# Fitting a nanobody to a mixed patch on serine acetyltransferase

Some protein surfaces offer a binder one obvious handle, such as a greasy pocket or a cluster of charge. This one offers a mixture. Nonpolar side chains (Ile9, Val10, Met103, Phe105, Leu139, Ile164) sit among charged ones (Lys7, Arg19, Asp121, Glu165, Lys167), and stretches of loop expose backbone groups that can hydrogen-bond. A binder has to cover the greasy parts without leaving the polar parts unsatisfied.

The target is a bacterial serine acetyltransferase, an enzyme of cysteine biosynthesis. The binder is a nanobody, a single antibody domain that makes contact mainly through three loops, CDR1 to CDR3. Every structure and every verdict below is a computer's prediction, and no experiment stands behind any of them.

Target sequence: MVESITKPIVSATEADWSREKPSNWWEPSRQLLKSIRNYQKWQQQGGIFGYFLCRWNIIQYRFWSVVTATDIPLNCQIQGGLVLPHPNGIVIHPSASIGPNCMIFQQVTIVADVKIGGHVDIGAGAKIIRSVTIGDHALIGANAVVICDVPPGATAVGIPAKIIEKKTPKV

Starting nanobody: DVQLQESGGGLVQAGGSLRLSCAASGSISSFFGVGWWRQAPGKEREFVARINSYGTLALADSVKGRFTISIDSAENTLALQMNRLKPEDTAVYYCFAVGSDYYWGQGTQVTVSS

The two are predicted to dock like this:
Amino acid sequence: MVESITKPIVSATEADWSREKPSNWWEPSRQLLKSIRNYQKWQQQGGIFGYFLCRWNIIQYRFWSVVTATDIPLNCQIQGGLVLPHPNGIVIHPSASIGPNCMIFQQVTIVADVKIGGHVDIGAGAKIIRSVTIGDHALIGANAVVICDVPPGATAVGIPAKIIEKKTPKV
Amino acid sequence: DVQLQESGGGLVQAGGSLRLSCAASGSISSFFGVGWWRQAPGKEREFVARINSYGTLALADSVKGRFTISIDSAENTLALQMNRLKPEDTAVYYCFAVGSDYYWGQGTQVTVSS
Repeated sequence: MVESITKPIVSATEADWSREKPSNWWEPSRQLLKSIRNYQKWQQQGGIFGYFLCRWNIIQYRFWSVVTATDIPLNCQIQGGLVLPHPNGIVIHPSASIGPNCMIFQQVTIVADVKIGGHVDIGAGAKIIRSVTIGDHALIGANAVVICDVPPGATAVGIPAKIIEKKTPKV
Repeated sequence: DVQLQESGGGLVQAGGSLRLSCAASGSISSFFGVGWWRQAPGKEREFVARINSYGTLALADSVKGRFTISIDSAENTLALQMNRLKPEDTAVYYCFAVGSDYYWGQGTQVTVSS
């Protein structure tokens, strides 16, 4: 008997905005992201309603940033579908770019000019501390210290992180 | 140590199909990620497909729509169904697993003739 386990394919190019949608008021990470998305939307619109809605979302952003203990700036360059299962201690520099449908766990640090593709999963405590490119579908291990580029689909682990698919295989 | 053994490779005509299997000595569902990489002659090893413990599948753009990756829990195997094969899919295909350590299989040759 064969039982195949079929899981959803996560796109690296097409944001799944439902991943960010809160189902109730007390979903702090999703509320934080919602405040950022709304701020960016209304900032582009301008006018008197745009001004007041921007300021309302700044208040929401400050509240949820305190609740989540998160430092993701209002002017971040993060495409849709971001999932923060445990947002505490995440710090993202505003110049970092992050593609669609990423997942970022607690205590992750992303410095200036980091370029992250789509569907990148970043384990708890990882430090991306050089201006590197992380390809689509990459996996960053927990507590990894990433100082070199990570190819698409590759796994980076350790301190300093190594691309485990390029290491000599054990026999 | 976990050992991975690929099977199912061979020679196939363009447009044909092959199903690769990877048997593991330990439980495949216990790995952080399991998947397939391939290496064509004279080229670097490249990503093909992966299932990770976060519950998602990833496929390289070059194989999207043609290849399917799955786990057979009853047989404790990782499978790669390859359809509509092209000559450029010719490569050695490696099973790969990440758990407390990382593991590669020995590779299985897939050759697609035109």

Residues are numbered sequentially along each chain, not by an antibody scheme. In the starting model, the binder's Phe32 and Arg50 meet the target's Leu139, its CDR2 runs past Lys7 to Val10, and its CDR3 leans on Ile164. Each step below mutates the best design so far.

## The third loop and the Leu139 patch

Step 1 changes valine 98 to alanine and tyrosine 102 to phenylalanine, both in CDR3. Together they are predicted to impair binding. Both original side chains pack against the target's Ile164. The variant's modelled pose is too uncertain to show what replaces those contacts, so the cause stays open, and the starting design stands.

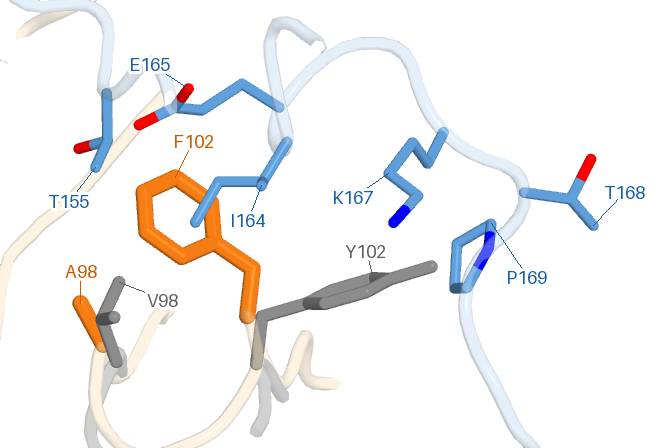
Valine 98 to alanine and tyrosine 102 to phenylalanine, near the target's Ile164, Glu165 and Lys167; old side chains are gray, new ones orange and target residues blue. In every panel, a dashed line is a polar contact in that particular model; the text counts only contacts that most of the models share.

Step 2 changes phenylalanine 32 to isoleucine in CDR1 and arginine 50 to leucine in CDR2. Predicted affinity is lower. Phe32 packs on Leu139; Arg50 does too, while its side chain hydrogen-bonds to the backbone of His137 and Gly153. The new pose is again unreliable, but leucine's side chain cannot form hydrogen bonds, which may be part of the loss. Neither mutation is kept.

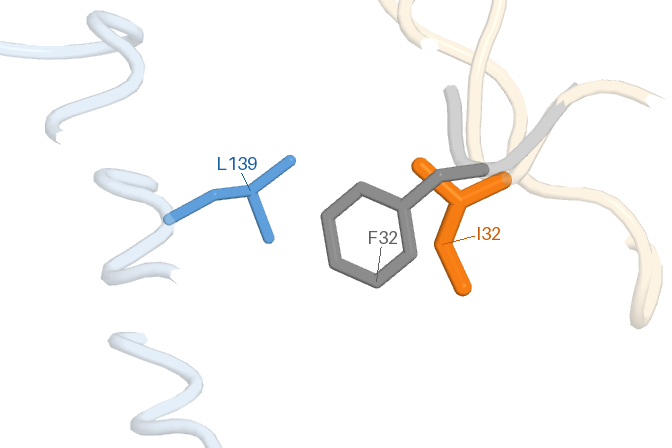
Phenylalanine 32 to isoleucine, beside the target's Leu139.

Step 3 changes glycine 99 to aspartate in CDR3. The predicted effect is positive, and the mutation is carried forward. Gly99 had no steady contact; Asp99 pairs backbone to backbone with the target's Ala142. Phe32 also reaches Asp121 and Ile122, and Arg50 gains a hydrogen bond to the backbone of Ala138, while Tyr54 loses Phe105. Since Asp99 makes its contact through its backbone, the benefit probably does not come from its charge meeting the target directly.

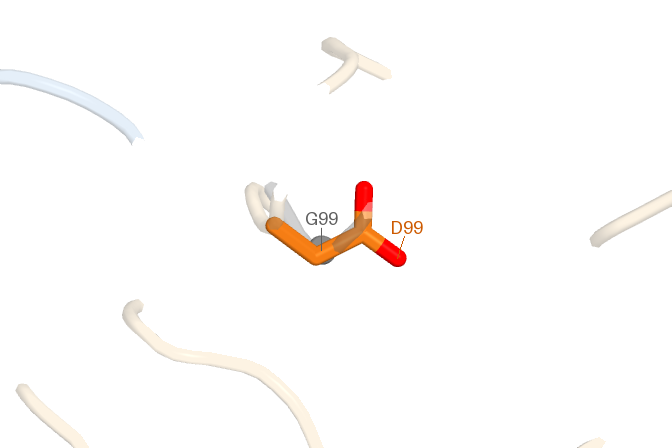
Glycine 99 to aspartate, with no target residue close enough to be drawn.

## The second loop along Lys7, Val10 and Phe105

Step 4 changes serine 53 to isoleucine and tyrosine 54 to lysine, neighbors in CDR2. The pair is predicted to improve binding and is kept. Ser53 only grazed the target's Phe105, whereas Ile53 packs on it. Lys54 gives up Val83 but holds Pro85 and Met103, and its backbone hydrogen-bonds to Lys7. Elsewhere, Phe32 gains Met103, and Arg50 loses a hydrogen bond to the backbone of His119. A larger, nonpolar side chain facing Phe105 is a likely contributor, though the two mutations were not separated.

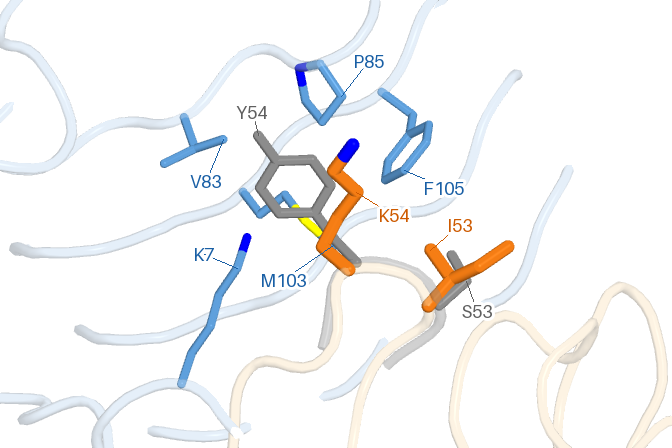
Serine 53 to isoleucine and tyrosine 54 to lysine, near the target's Lys7, Pro85, Met103 and Phe105.

Step 5 changes glycine 55 to leucine in CDR2 and serine 100 to threonine in CDR3. Predicted affinity is much lower. Gly55 had paired backbone to backbone with Lys7, and Ser100 had packed on Ala142. No trustworthy pose emerges for the variant, but both replacements are bulkier, and one or both may not fit. The best design so far is unchanged.

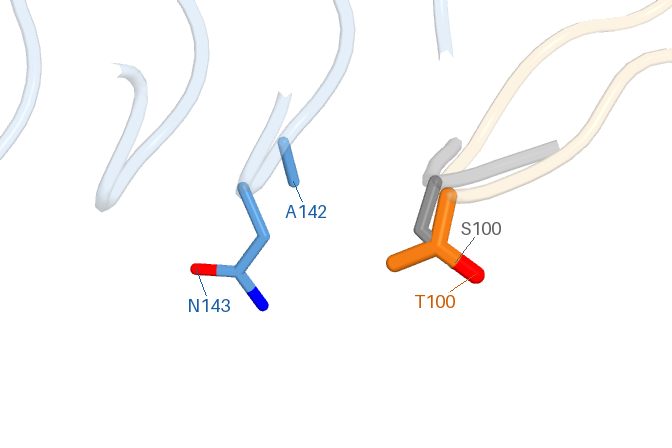
Serine 100 to threonine, near the target's Ala142 and Asn143.

Step 6 changes threonine 56 to aspartate and leucine 57 to isoleucine, again in CDR2. The predicted effect is positive, and both mutations are retained. Asp56 still packs on Val10 and adds a salt bridge with the target's Arg19. Ile57 keeps its packing on Ile9 and its backbone pairing with Val10, and now also packs on Lys7. Arg50 loses its bond to the backbone of Ala138. The new pairing of opposite charges plausibly helps, but it arrived together with the change at 57.

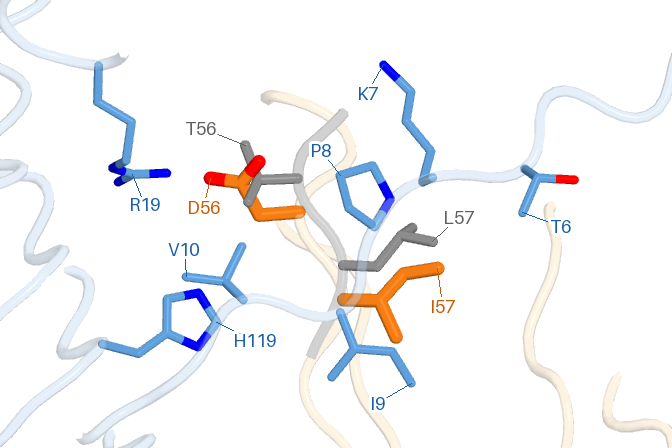
Threonine 56 to aspartate and leucine 57 to isoleucine, near the target's Lys7, Ile9, Val10 and Arg19.

## Where the three loops meet the target

Step 7 changes phenylalanine 32 to leucine and aspartate 56 to proline. The pair is predicted to impair binding severely. Phe32 had touched Met103, Phe105, Asp121, Ile122, Gly123 and Leu139; Leu32 keeps only the last two and adds Gly141. Pro56 still packs on Val10 and reaches His119, but it has no charge with which to hold Arg19. Either loss could matter, and this step cannot apportion them. Phe32 and Asp56 stay.

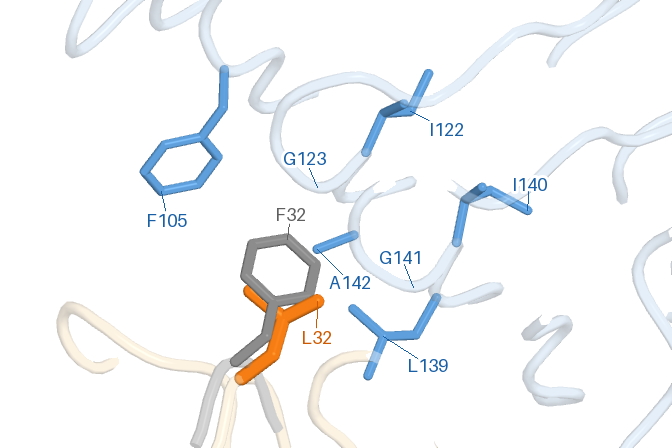
Phenylalanine 32 to leucine, near the target's Phe105, Ile122, Gly123, Leu139 and Gly141.

Step 8 changes valine 98 to alanine, this time alone. Binding is predicted to be weaker. Val98 packs on the target's Leu139 and Thr155, while Ala98 makes only light contact with them and with Val157. The smaller side chain probably fills this spot less well in the present design, so valine remains.

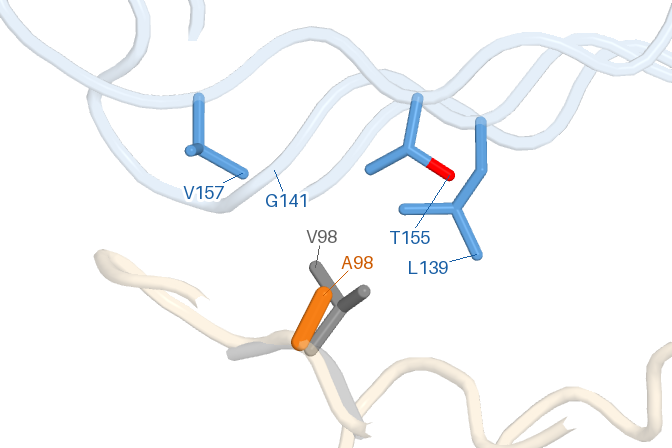
Valine 98 to alanine, near the target's Leu139, Thr155 and Val157.

Step 9 changes lysine 54 to tyrosine and aspartate 99 to asparagine. Predicted affinity is essentially unchanged. Tyr54 keeps Pro85 and Met103 and adds Phe105, but Ile53 loses Phe105 and Phe32 loses Met103. Asn99 preserves the backbone pairing with Ala142, which fits the idea that the charge at 99 is not essential. With no predicted gain, the pair is not adopted.

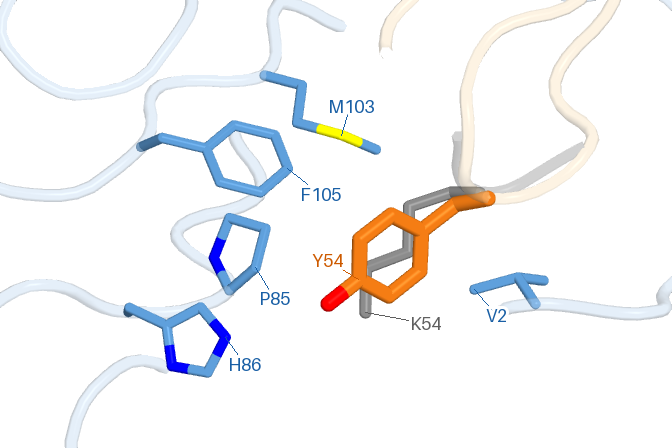
Lysine 54 to tyrosine, near the target's Pro85, Met103 and Phe105.

Step 10 changes phenylalanine 32 to tyrosine and arginine 50 to histidine. The predicted effect is strongly negative. Tyr32 gains a hydrogen bond to the backbone of Ala124 but gives up Met103, Asp121, Ile122 and Leu139. His50 keeps Leu139, yet loses arginine's salt bridge with Asp121 and its hydrogen bond to the backbone of His137. One new polar contact apparently does not make up for these combined losses. The best design so far keeps Phe32 and Arg50.

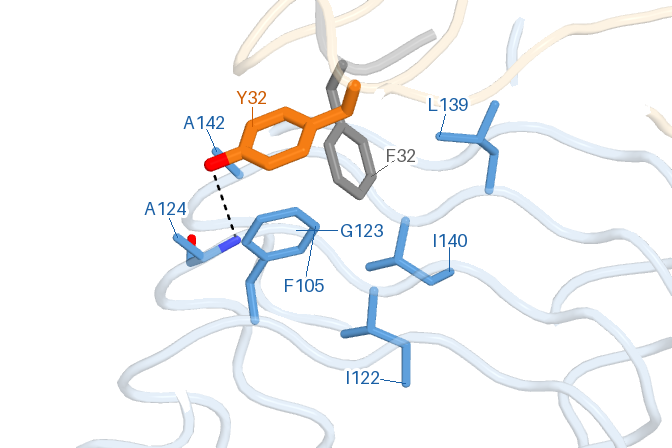
Phenylalanine 32 to tyrosine, near the target's Phe105, Gly123, Ala124 and Ala142.

Step 11 changes phenylalanine 32 to serine, alone. It is predicted to impair binding badly. Serine makes no steady contact with the target, so all six of phenylalanine's partners go uncovered. The likely reason is simple: serine is too small and too polar to replace a large aromatic ring here. Phe32 is kept.

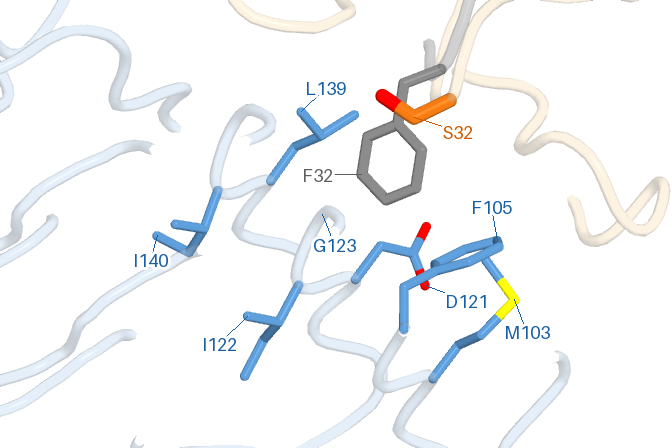
Phenylalanine 32 to serine, near the target's Met103, Phe105, Ile122 and Leu139.

## The edge at Thr155, Ile164 and Glu165

Step 12 changes phenylalanine 96 to tyrosine and valine 98 to alanine, both in CDR3. Predicted affinity is higher, and both are carried forward. Phe96 had only brushed Thr155; Tyr96 brushes Ile164 and Glu165 as well. Ala98 again touches its surroundings lightly, and Arg50 gains a hydrogen bond to the backbone of Gly153. Alanine 98 alone was predicted to be harmful in this same design, so tyrosine 96 appears to turn the result around. The light contacts only partly explain how.

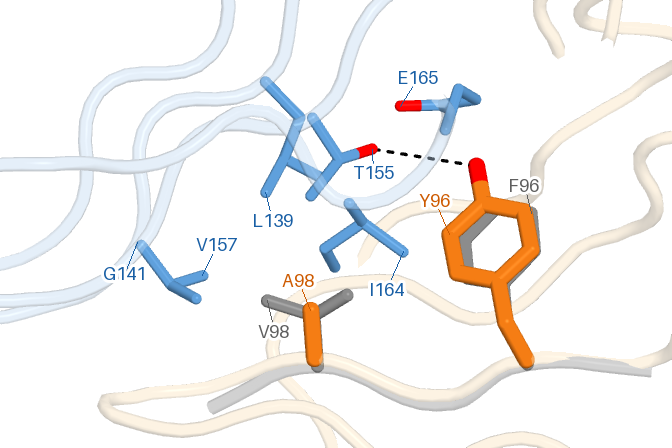
Phenylalanine 96 to tyrosine and valine 98 to alanine, near the target's Leu139, Thr155, Ile164 and Glu165.

Step 13 changes lysine 54 to arginine and tyrosine 96 to arginine. Binding is predicted to be far weaker. Arg96 looks good on paper, with a salt bridge to Glu165 and a hydrogen bond to Thr155. But Arg54 loses the backbone bond to Lys7 and sits near the target's Arg19 and Arg30, and Arg50 lets go of the Gly153 backbone. Repulsion between like charges around residue 54 may contribute. Both mutations are dropped.

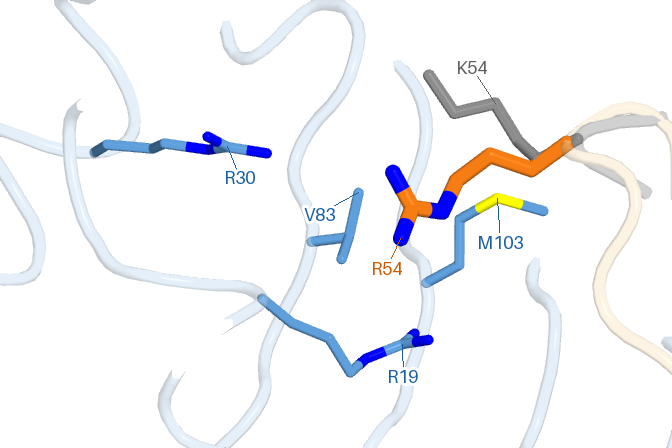
Lysine 54 to arginine, near the target's Arg19, Arg30, Val83 and Met103.

Step 14 changes glycine 55 to asparagine and tyrosine 96 to phenylalanine. The predicted effect is again strongly negative. Asn55 packs on Lys7, and Phe96 packs on Thr155 and Ile164, so local contact actually increases. Meanwhile Arg50 loses its bond to the Gly153 backbone, and Tyr102 loses its packing on Lys167. The contacts do not settle which mutation is to blame, and neither is kept.

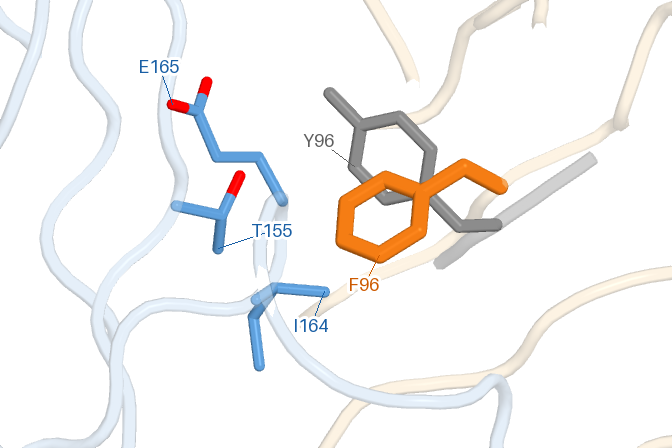
Tyrosine 96 to phenylalanine, near the target's Thr155, Ile164 and Glu165.

Step 15 changes aspartate 56 to glycine and aspartate 101 to methionine. Predicted affinity is lower. Gly56 merely grazes Pro8 and Val10 and cannot form the salt bridge with Arg19, a probable part of the loss. Met101 adds only a light touch on Val171, and Tyr102 loses its contacts with Lys167. Both aspartates stay.

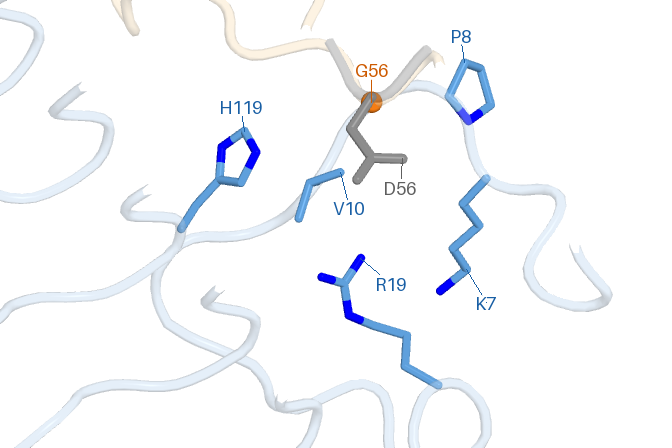
Aspartate 56 to glycine, near the target's Pro8, Val10 and Arg19.

## Beneath the loops: residues 33, 50 and 102

Step 16 changes glycine 33 to alanine in CDR1. It is predicted to impair binding, even though Ala33 packs on Leu139 where glycine barely reached it. Arg50 shifts too, gaining a salt bridge with Asp121 and losing its bond to the Gly153 backbone. The contacts give no clear reason for the loss. Glycine is kept.

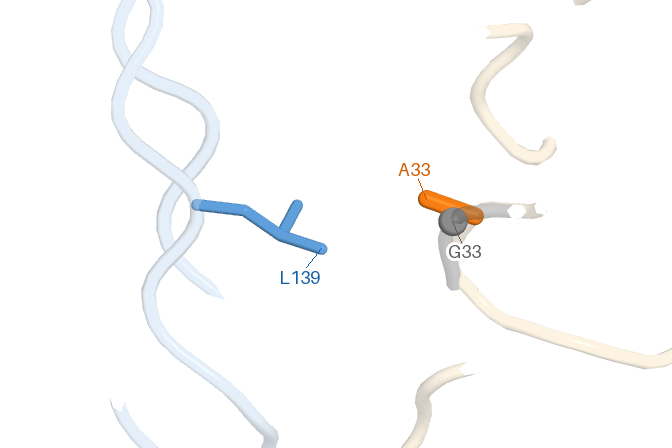
Glycine 33 to alanine, beside the target's Leu139.

Step 17 repeats glycine 33 to alanine and adds tyrosine 102 to phenylalanine. The predicted effect is negative. Phe102 packs on Thr155, Val157 and Ile164 but, without tyrosine's hydroxyl, loses the hydrogen bond to Lys167. Because alanine 33 was already unfavorable alone, the share due to residue 102 is unclear. The best design so far stands.

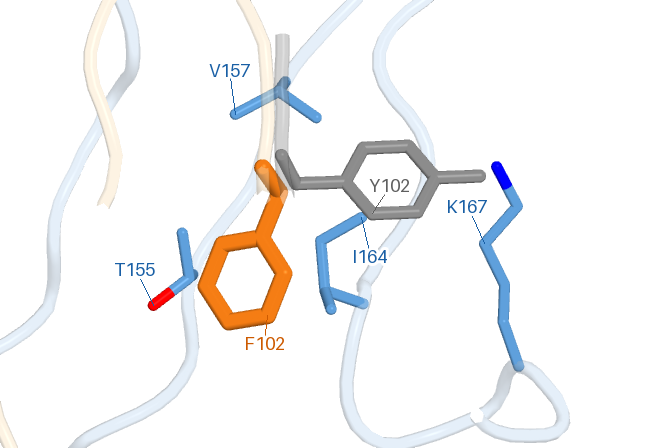
Tyrosine 102 to phenylalanine, near the target's Thr155, Val157, Ile164 and Lys167.

Step 18 changes arginine 50 to lysine. Predicted affinity is lower. Lys50 still hydrogen-bonds to the backbone of His137, but it loses the bond to the Gly153 backbone and the packing on Leu139. Both side chains are positively charged, so charge alone seems not to be enough; arginine's larger, flatter end group likely serves this spot better.

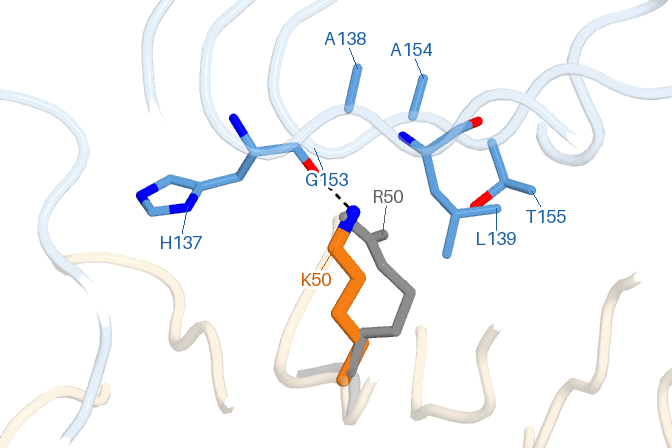
Arginine 50 to lysine, near the target's His137, Leu139 and Gly153.

The overall best is therefore the design from step 12, predicted to bind far better than the starting nanobody.

Final nanobody: DVQLQESGGGLVQAGGSLRLSCAASGSISSFFGVGWWRQAPGKEREFVARINIKGDIALADSVKGRFTISIDSAENTLALQMNRLKPEDTAVYYCYAADSDYYWGQGTQVTVSS

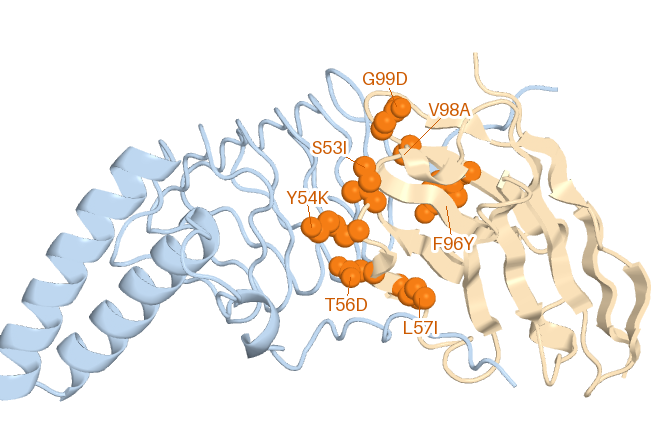
The whole final complex, with the target pale blue, the binder pale orange and the side chains that differ from the start shown as orange spheres.

## What this target wants from a binder

The predictions favor a large aromatic ring at binder position 32, set among Met103, Phe105, Ile122 and Leu139. Serine fails there on its own, and isoleucine, leucine and tyrosine all appear in losing pairs. They also favor arginine at 50, which can bond to the target's exposed backbone while packing on Leu139; lysine alone falls short, and leucine and histidine fare poorly in company.

Along CDR2, a nonpolar side chain at 53 suits Phe105, and a negative charge at 56 suits Arg19, though both gains came in pairs. Position 54 seems to accept lysine or tyrosine, while arginine there sits in a poor pair beside the target's own positive charges. In CDR3, tyrosine 96 and alanine 98 work as a set, and residue 99 matters mainly through its backbone contact with Ala142. Tyrosine 102 is worth keeping for Lys167, with less certainty.

What to avoid is added bulk at glycine 33 and, more tentatively, at glycine 55. It is also unwise to judge a mutation by its new contacts alone: several variants gained a salt bridge or more packing and were still predicted to bind less well.